Fitting a nanobody to the copper chaperone CopZ

How can a binder grip a surface where greasy side chains sit among charged ones and exposed backbone groups? It has to cover the nonpolar parts while finding partners for the polar groups it buries. That is the problem posed by the strands and neighbouring helix of CopZ, a copper chaperone from Bacillota. Everything said here about structures and binding comes from computational prediction, not measurement.

The target sequence is: MTKKLNVAGMSCSHCEKAVKSALNELEGVLFTEVYLNEKTVIVEYDEDTVTEKVLAEVIYDAGYEVV

The starting nanobody (VHH), numbered sequentially rather than by an antibody scheme, is: EVQLQASGGGLVQAGGSLRLSCAASGRTDSNYAMAWFRQAPGKEREFVTAINWSEGLASYTDSVKGRFTISRDNAKNTVYLEMNSLKPEDTAVYYCATVDKITGRTLYGTGAYDYWGQGTQVTVSS

Here is the predicted structure of the unmutated complex.
């Protein structure tokens, strides 16, 4: 399952690595990518193992807002 | 049985560019993801990039992001890797790989992929 999330507050490469690391540690997340210029996060995940709500919560807990 | 043919490698000076191709043949009625891995002398095969087939969305290892671009051509069952701003540390045999169905395994790992190409050598001189 692929989800494109619009994420506010990401302004640097440290932000990008933090978001990728947090998402990639979740069980069920298969790969992630962050596009700072477009303020988007791409997540490939197993919807039987992890939900869109959990993806958003992890981003929020890392200090950013899914819009 | 899917067969992968990787091509486009060669010798290039640092700062140069190369375009790799990986064409799939055989049974091609499903394809979930394709990826490039590389193996430098004395090192383990490492993830470079992957693309999901249905949407063309990609992930890259940090060291190549912004320099390398993966793309797909559905009609030709082919993926490409455009490599720009090449560095001597990019020197490796580049392998393409594919998997037909989601398995729950991380696409960063070699274990996610069922079919592998023979590899193509990329050498970047300083």
């Amino acid at each position: 399952m692929t989800k494109k999330l619009n994420v506010a507050g990401m302004s640097c490469s440290h932000c990008e690595k933090a978001v990728k690391s947090a998402l990639n540690e979740l069980e069920g997340v298969l790969f992630t990518e962050v596009y700072l210029n477009e303020k988007t996060v791409i997540v490939e995940y197993d919807e039987d193992t992890v939900t869109e709500k959990v993806l958003a919560e992890v981003i929020y807990d890392a200090g950013y807002e899914v819009v | 049985e899917v067969q992968l043919q990787a091509s486009g490698g060669g010798l290039v000076q640092a700062g140069g560019s190369l375009r790799l191709s990986c064409a799939a043949s055989g049974r091609t009625d499903s394809n979930y993801a394709m990826a490039w891995f590389r193996q430098a002398p004395g090192k383990e095969r490492e993830f470079v990039t992957a693309i999901n087939w249905s949407e063309g969305l990609a992930s890259y290892t940090d060291s190549v992001k912004g320099r390398f671009t993966i793309s797909r051509d559905n009609a030709k069952n082919t993926v490409y890797l455009e490599m720009n701003s090449l560095k001597p540390e990019d020197t490796a045999v580049y392998y393409c790989a594919t998997v037909d169905k989601i398995t729950g395994r991380t696409l960063y790992g070699t274990g996610a992929y069922d079919y592998w190409g023979q590899g193509t050598q990329v050498t970047v001189s300083s």

At the outset, the binder's CDR3 lies against target Leu30 and Phe31, CDR2 crosses the strands, and CDR1 reaches target Glu44. Framework residues Asp62 and Lys65 form salt bridges, the first with target Lys20 and the second with Glu16 and Glu33. All changes are in the binder, and each trial is built on and compared with the current lead, the best design so far.

What does T103P do in CDR3? It is predicted to be beneficial and is carried forward. Thr103 has no consistent contact with the target, whereas proline rests against target Leu30. The ring may help by adding nonpolar surface or by stiffening the loop.

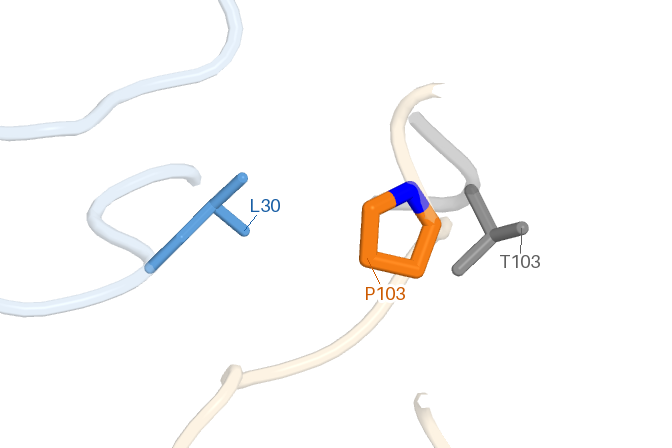
T103P beside target Leu30, with the old side chain gray, the new one orange and target residues blue. In every panel, a dashed line is a polar contact in that particular model; the description keeps to bonds found in a majority of the models.

How does L57E fare in CDR2? It is predicted to be strongly deleterious. Leu57 lies against target Ile42, and with glutamate the complex can no longer be modelled reliably. Replacing a hydrophobic contact with a charge seems costly in these surroundings.

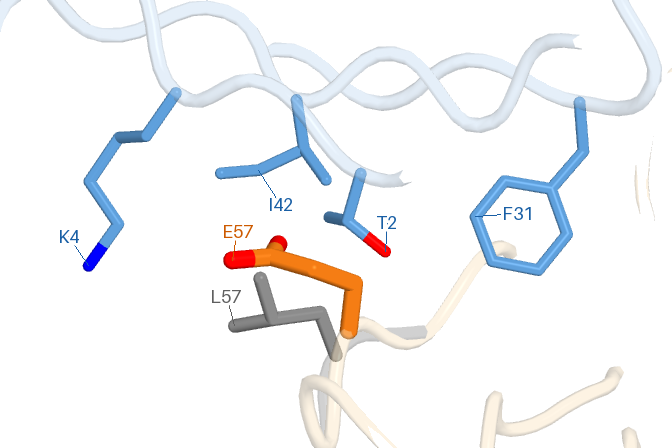
L57E laid onto the earlier pose, near target Thr2, Lys4, Phe31 and Ile42.

What about N52K with S59W, both in CDR2? The variant is predicted to bind much more weakly. Asn52 hydrogen-bonds to target Thr2 and Glu44, while Ser59 touches Phe31 and bonds to the Thr32 backbone. The larger pair yields no dependable binding arrangement, perhaps through crowding, though either change could be responsible.

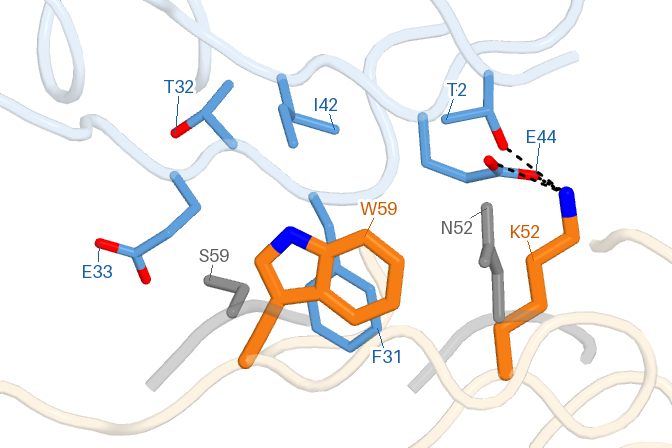
N52K and S59W near target Thr2, Phe31, Thr32 and Glu44.

Suppose CDR3 takes I102M and L107M? Tighter binding is predicted, and both changes join the current lead. Position 102 still touches target Leu30 and Asp46. Position 107 still covers Leu30 and Phe31 and keeps its backbone hydrogen bond to Leu30. Flexible methionines may fit more snugly, but the unchanged contacts do not explain the gain.

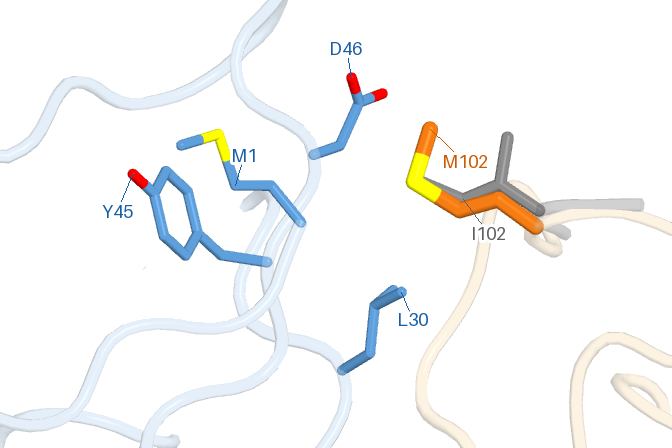
I102M near target Leu30, Tyr45 and Asp46.

What follows from N52L, L57E, T106N and G111E together? The set is predicted to be beneficial and is kept. In CDR2, Leu52 trades asparagine's hydrogen bonds for packing against target Phe31 and Glu44, and Glu57 touches Ile42 as leucine did. In CDR3, Asn106 leans on target Leu30 where threonine bonded to its backbone, and Pro103 slips away from that residue. Position 111 makes no lasting contact before or after. No single change can take the credit, but L57E, so damaging alone, evidently depends on its context.

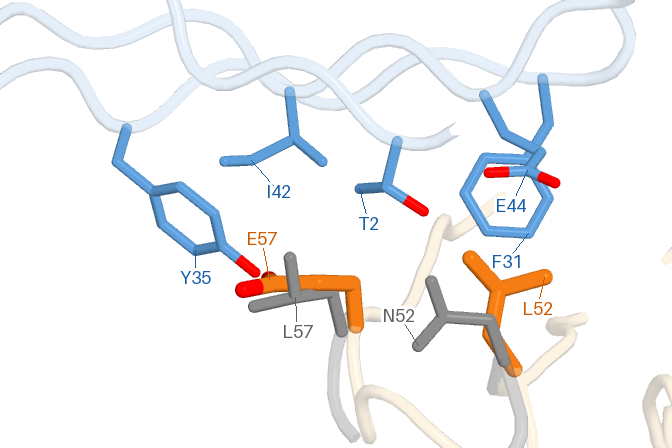
N52L and L57E near target Thr2, Phe31, Ile42 and Glu44.

How does CDR2 respond to A58P with S59D? The pair is predicted to be highly deleterious, leaving the binder's placement uncertain. Ala58 only grazes target Phe31, Glu33 and Tyr35, while Ser59 bonds to the Thr32 backbone. Proline may distort the binder's backbone, and aspartate would bring negative charge near target Glu33.

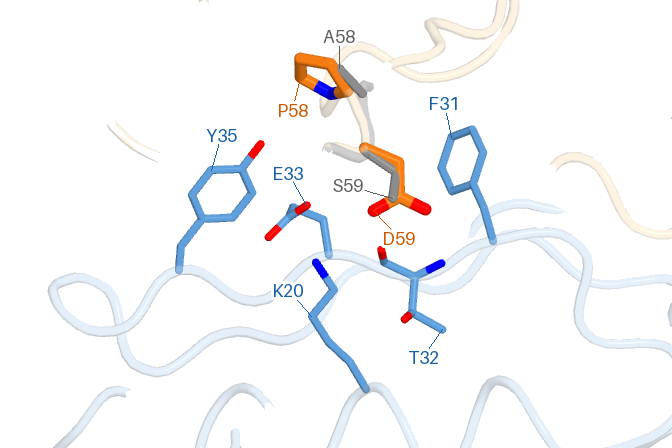
A58P and S59D laid onto the earlier pose, near target Phe31, Thr32, Glu33 and Tyr35.

What is the effect of A50Y in CDR2? Predicted binding is far weaker, and no credible complex emerges. The methyl group of Ala50 already meets target Phe31, so there is probably no room for a ring.

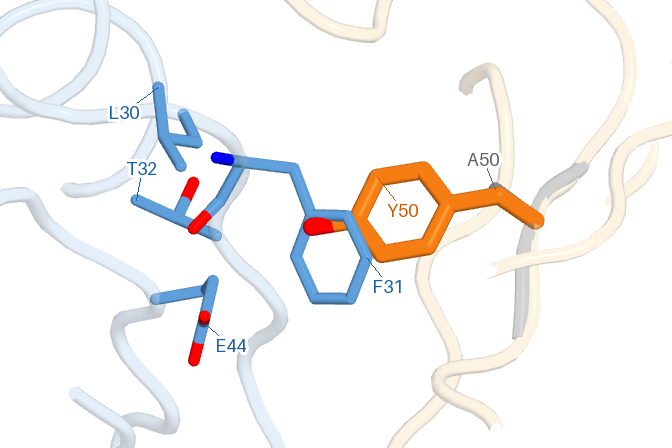
A50Y laid onto the earlier pose, near target Leu30, Phe31 and Thr32.

What if E55Y, M102Y, M107Y and Y108E come together? They are predicted to be severely deleterious, with no trustworthy structure. In the current lead, Glu55 bonds to target Thr2, the methionines cover Leu30, and Tyr108 in CDR3 lies against Phe31 and bonds to Asn24 and the Thr32 backbone. Too much is disturbed to single out a cause.

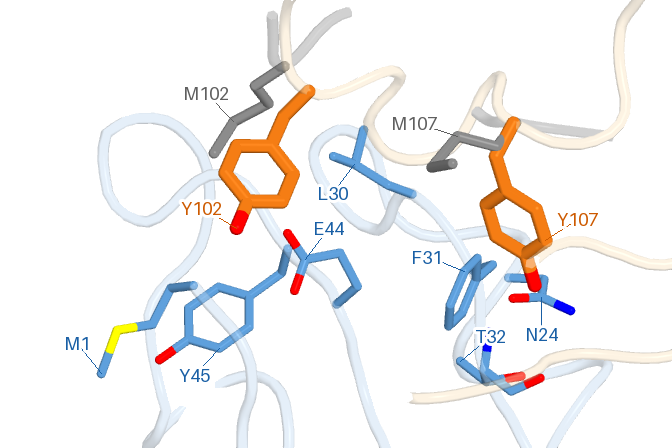
M102Y and M107Y laid onto the earlier pose, near target Leu30, Phe31 and Tyr45.

Where does S59H lead? It is predicted to bind more weakly. Histidine stays against target Phe31 but exchanges the Thr32 backbone bond for one to Glu33. Elsewhere, binder Tyr32 leaves target Glu44 for Leu30, binder Phe47 meets Phe31 as Leu52 loses it, and binder Glu57 nears the like-charged Glu44. The larger side chain appears to shift the whole interface.

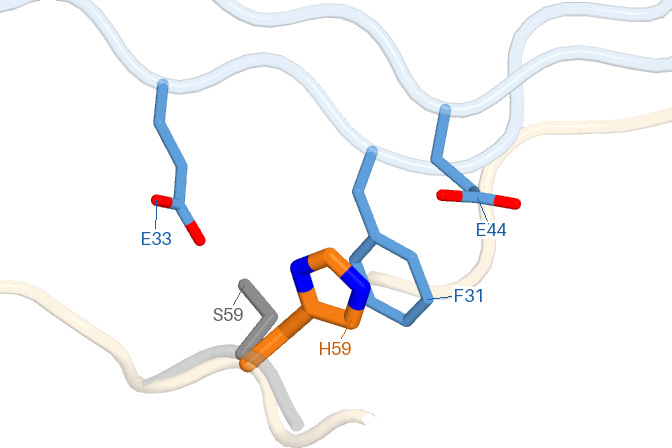
S59H near target Phe31, Glu33 and Glu44, with the old binder laid onto the new pose.

How do M102Q and Y108F fare as a pair? Much weaker binding is predicted, and the docking becomes unreliable. Glutamine puts an amide where methionine meets target Leu30, and phenylalanine lacks tyrosine's hydrogen-bonding hydroxyl. Either could matter.

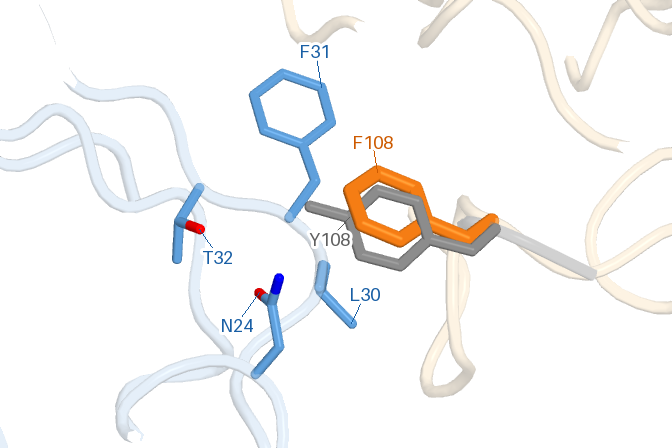
Y108F laid onto the earlier pose, near target Asn24, Phe31 and Thr32.

What comes of E57A, S59T, P103L and N106Y? The combination is predicted to be very deleterious and gives no convincing complex. It shortens the side chain touching target Ile42, adds a branch beside Phe31, and enlarges two residues near Leu30. Their separate effects cannot be untangled.

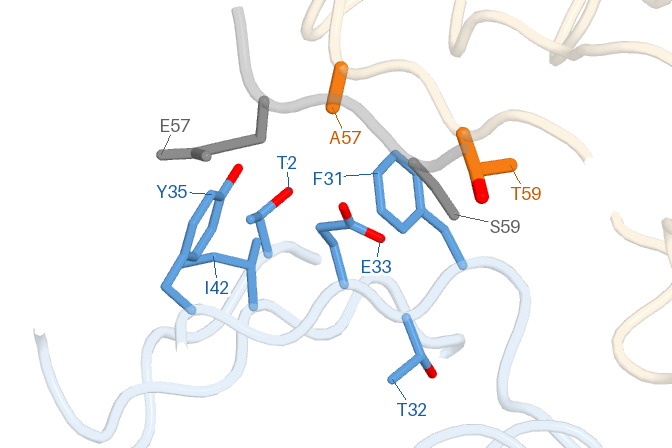
E57A and S59T near target Phe31, Thr32 and Ile42.

What does M102P do? It is predicted to weaken binding sharply. Methionine reaches target Leu30 and Asp46, whereas proline only brushes Leu30. A new contact between binder Asp62 and target Lys17 does not compensate. Proline probably lacks the reach, and may also bend the loop.

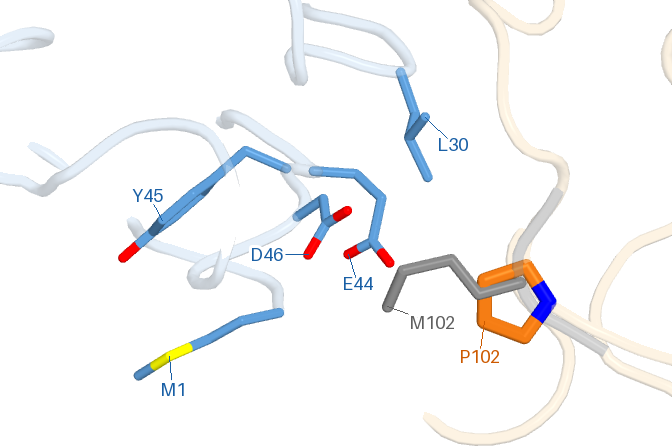
M102P near target Leu30, Tyr45 and Asp46.

Suppose Y32Q in CDR1 accompanies Y108R? The variant is predicted to bind far more weakly, with its position unresolved. Binder Tyr32 both rests on and bonds to target Glu44, and Tyr108 plays a similar double role at Asn24. Flexible polar chains may be poor substitutes for these rings, although the trial cannot apportion the loss.

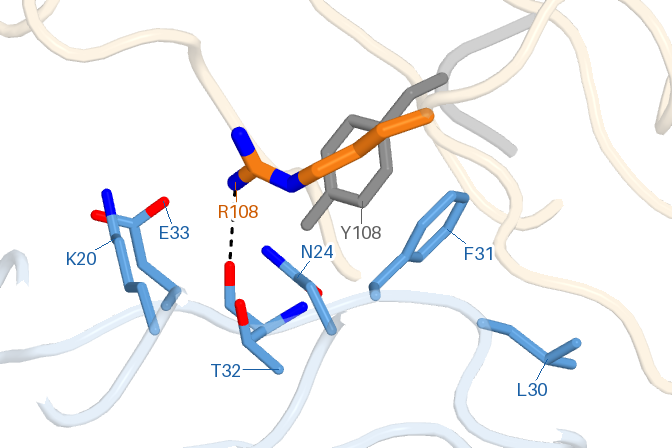
Y108R near target Lys20, Asn24, Phe31 and Thr32.

What happens with Y108S? It is predicted to be strongly deleterious. Serine keeps a hydroxyl but holds none of tyrosine's contacts with target Asn24, Phe31 or Thr32. Binder Asn106 leaves target Leu30 to bond with Asn24 and the Val29 backbone, and binder Tyr32 no longer rests against Glu44. A hydroxyl on so short a side chain apparently cannot reach its partners.

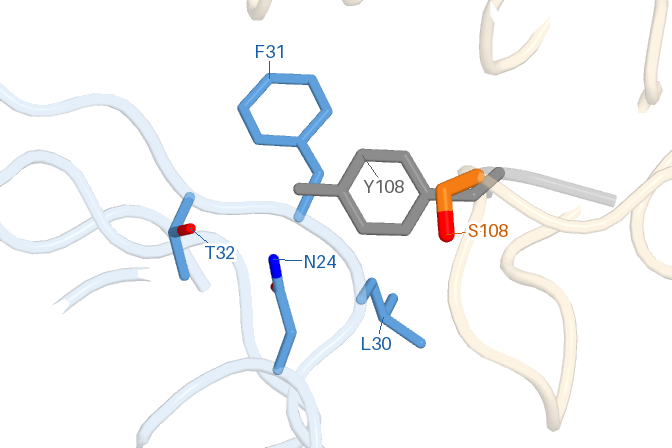
Y108S near target Asn24, Phe31 and Thr32.

And S59G? The prediction is weaker binding. Glycine only skims target Phe31 and Glu33, and the bond to the Thr32 backbone is gone. Since histidine also loses that bond, serine's small hydroxyl-bearing side chain seems well matched to the spot.

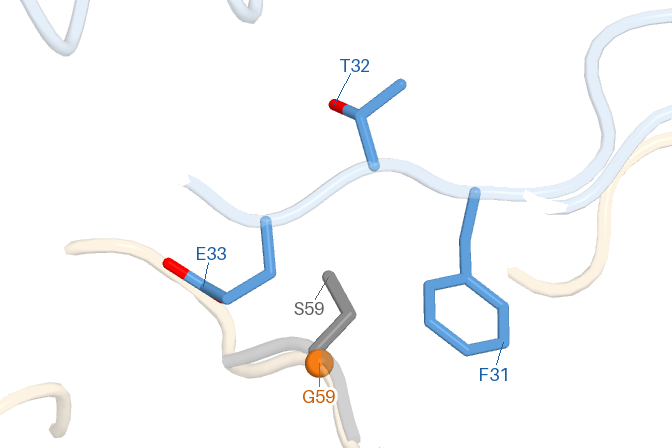
S59G near target Phe31, Thr32 and Glu33.

What difference does M107I make? It is predicted to be highly deleterious, and no well-defined complex remains. Both leucine and methionine cover target Leu30 and Phe31 while bonding backbone to backbone with Leu30. Isoleucine is also hydrophobic, but it branches next to the backbone, which may obstruct that close approach.

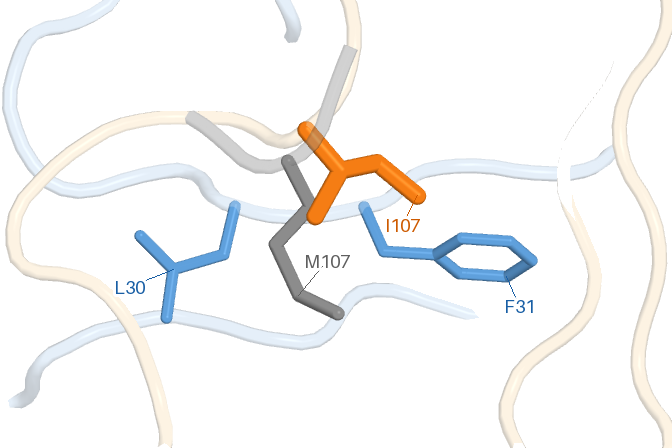
M107I beside target Leu30 and Phe31.

How does Y32R fare? Binding is predicted to be much weaker, with no reliable placement. Arginine could in principle form a salt bridge with target Glu44, but that apparently cannot replace the packing and hydrogen bond supplied by tyrosine.

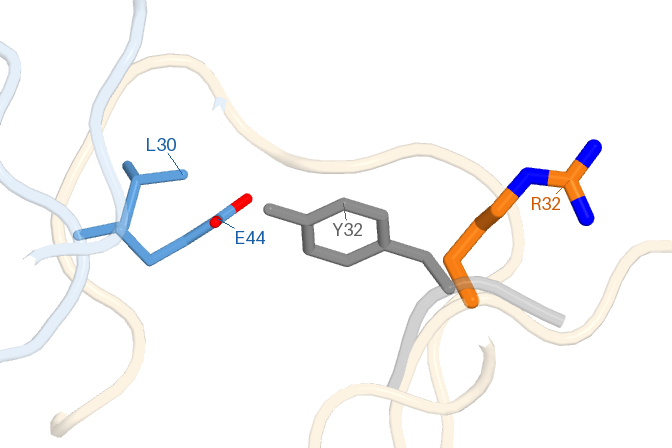
Y32R laid onto the earlier pose, near target Leu30 and Glu44.

What does Y108F do alone? It is predicted to be severely deleterious, leaving the binding mode in doubt. The ring remains, but without the hydroxyl it cannot make tyrosine's bonds to target Asn24 and the Thr32 backbone. Together with the serine result, this suggests that both ring and hydroxyl are needed.

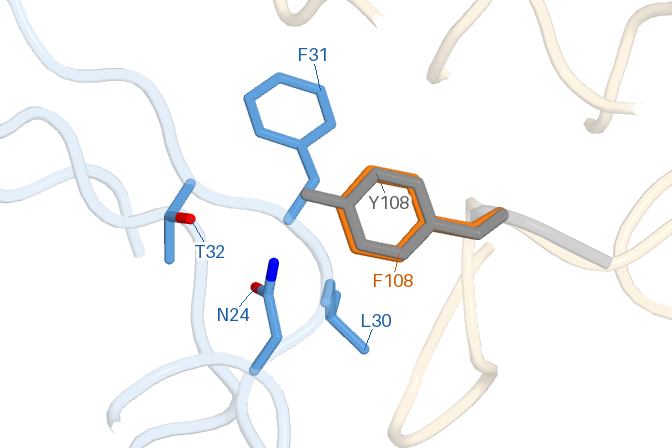
Y108F laid onto the earlier pose, near target Asn24, Leu30, Phe31 and Thr32.

What about E55N in CDR2? It is predicted to bind more tightly and is kept. Asparagine preserves the hydrogen bond to target Thr2, though not glutamate's additional packing there. Shedding a negative charge near an acidic surface may help, but the contacts alone do not show why.

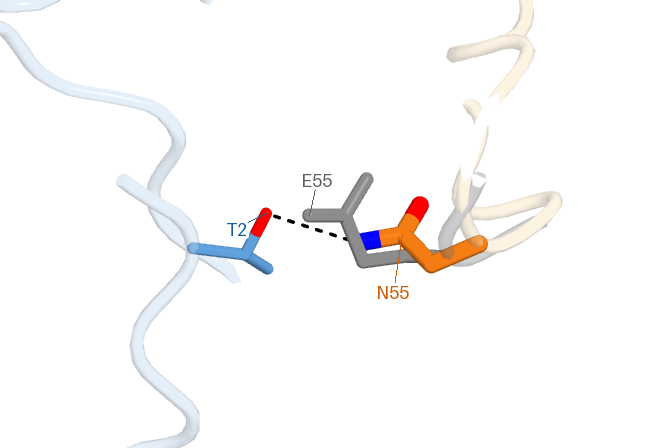
E55N beside target Thr2.

The best design overall carries N52L, E55N, L57E, I102M, T103P, T106N, L107M and G111E. Its interface is modelled with confidence, and it is predicted to bind much more tightly than the starting nanobody.

Its sequence is: EVQLQASGGGLVQAGGSLRLSCAASGRTDSNYAMAWFRQAPGKEREFVTAILWSNGEASYTDSVKGRFTISRDNAKNTVYLEMNSLKPEDTAVYYCATVDKMPGRNMYGTEAYDYWGQGTQVTVSS

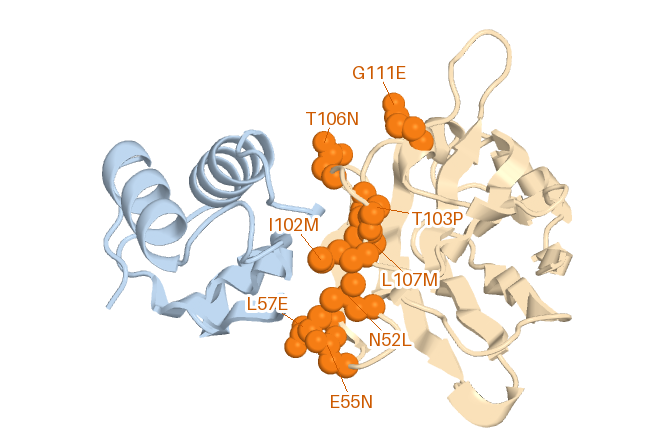
The final complex, with the target pale blue, the binder pale orange and side chains that differ from the start as orange spheres.

So what does CopZ want from a binder? The predictions favor close nonpolar cover of target Leu30 and Phe31, supplied by methionines at binder positions 102 and 107, a small alanine at 50 and, in the best combination, leucine at 52. Around that patch they favor well-placed hydrogen bonds: Tyr108 to target Asn24 and the Thr32 backbone, Ser59 to the same residue's backbone, Tyr32 to Glu44, and a neutral Asn55 to Thr2. The framework salt bridges from Asp62 and Lys65 are present at both start and finish but go untested.

The predictions argue against bulk at 50, histidine or glycine at 59, proline at 102, branching beside the backbone at 107, arginine at 32, and removal of either the ring or the hydroxyl at 108. Glutamate at 57 is favored only as part of the combination that brings it in.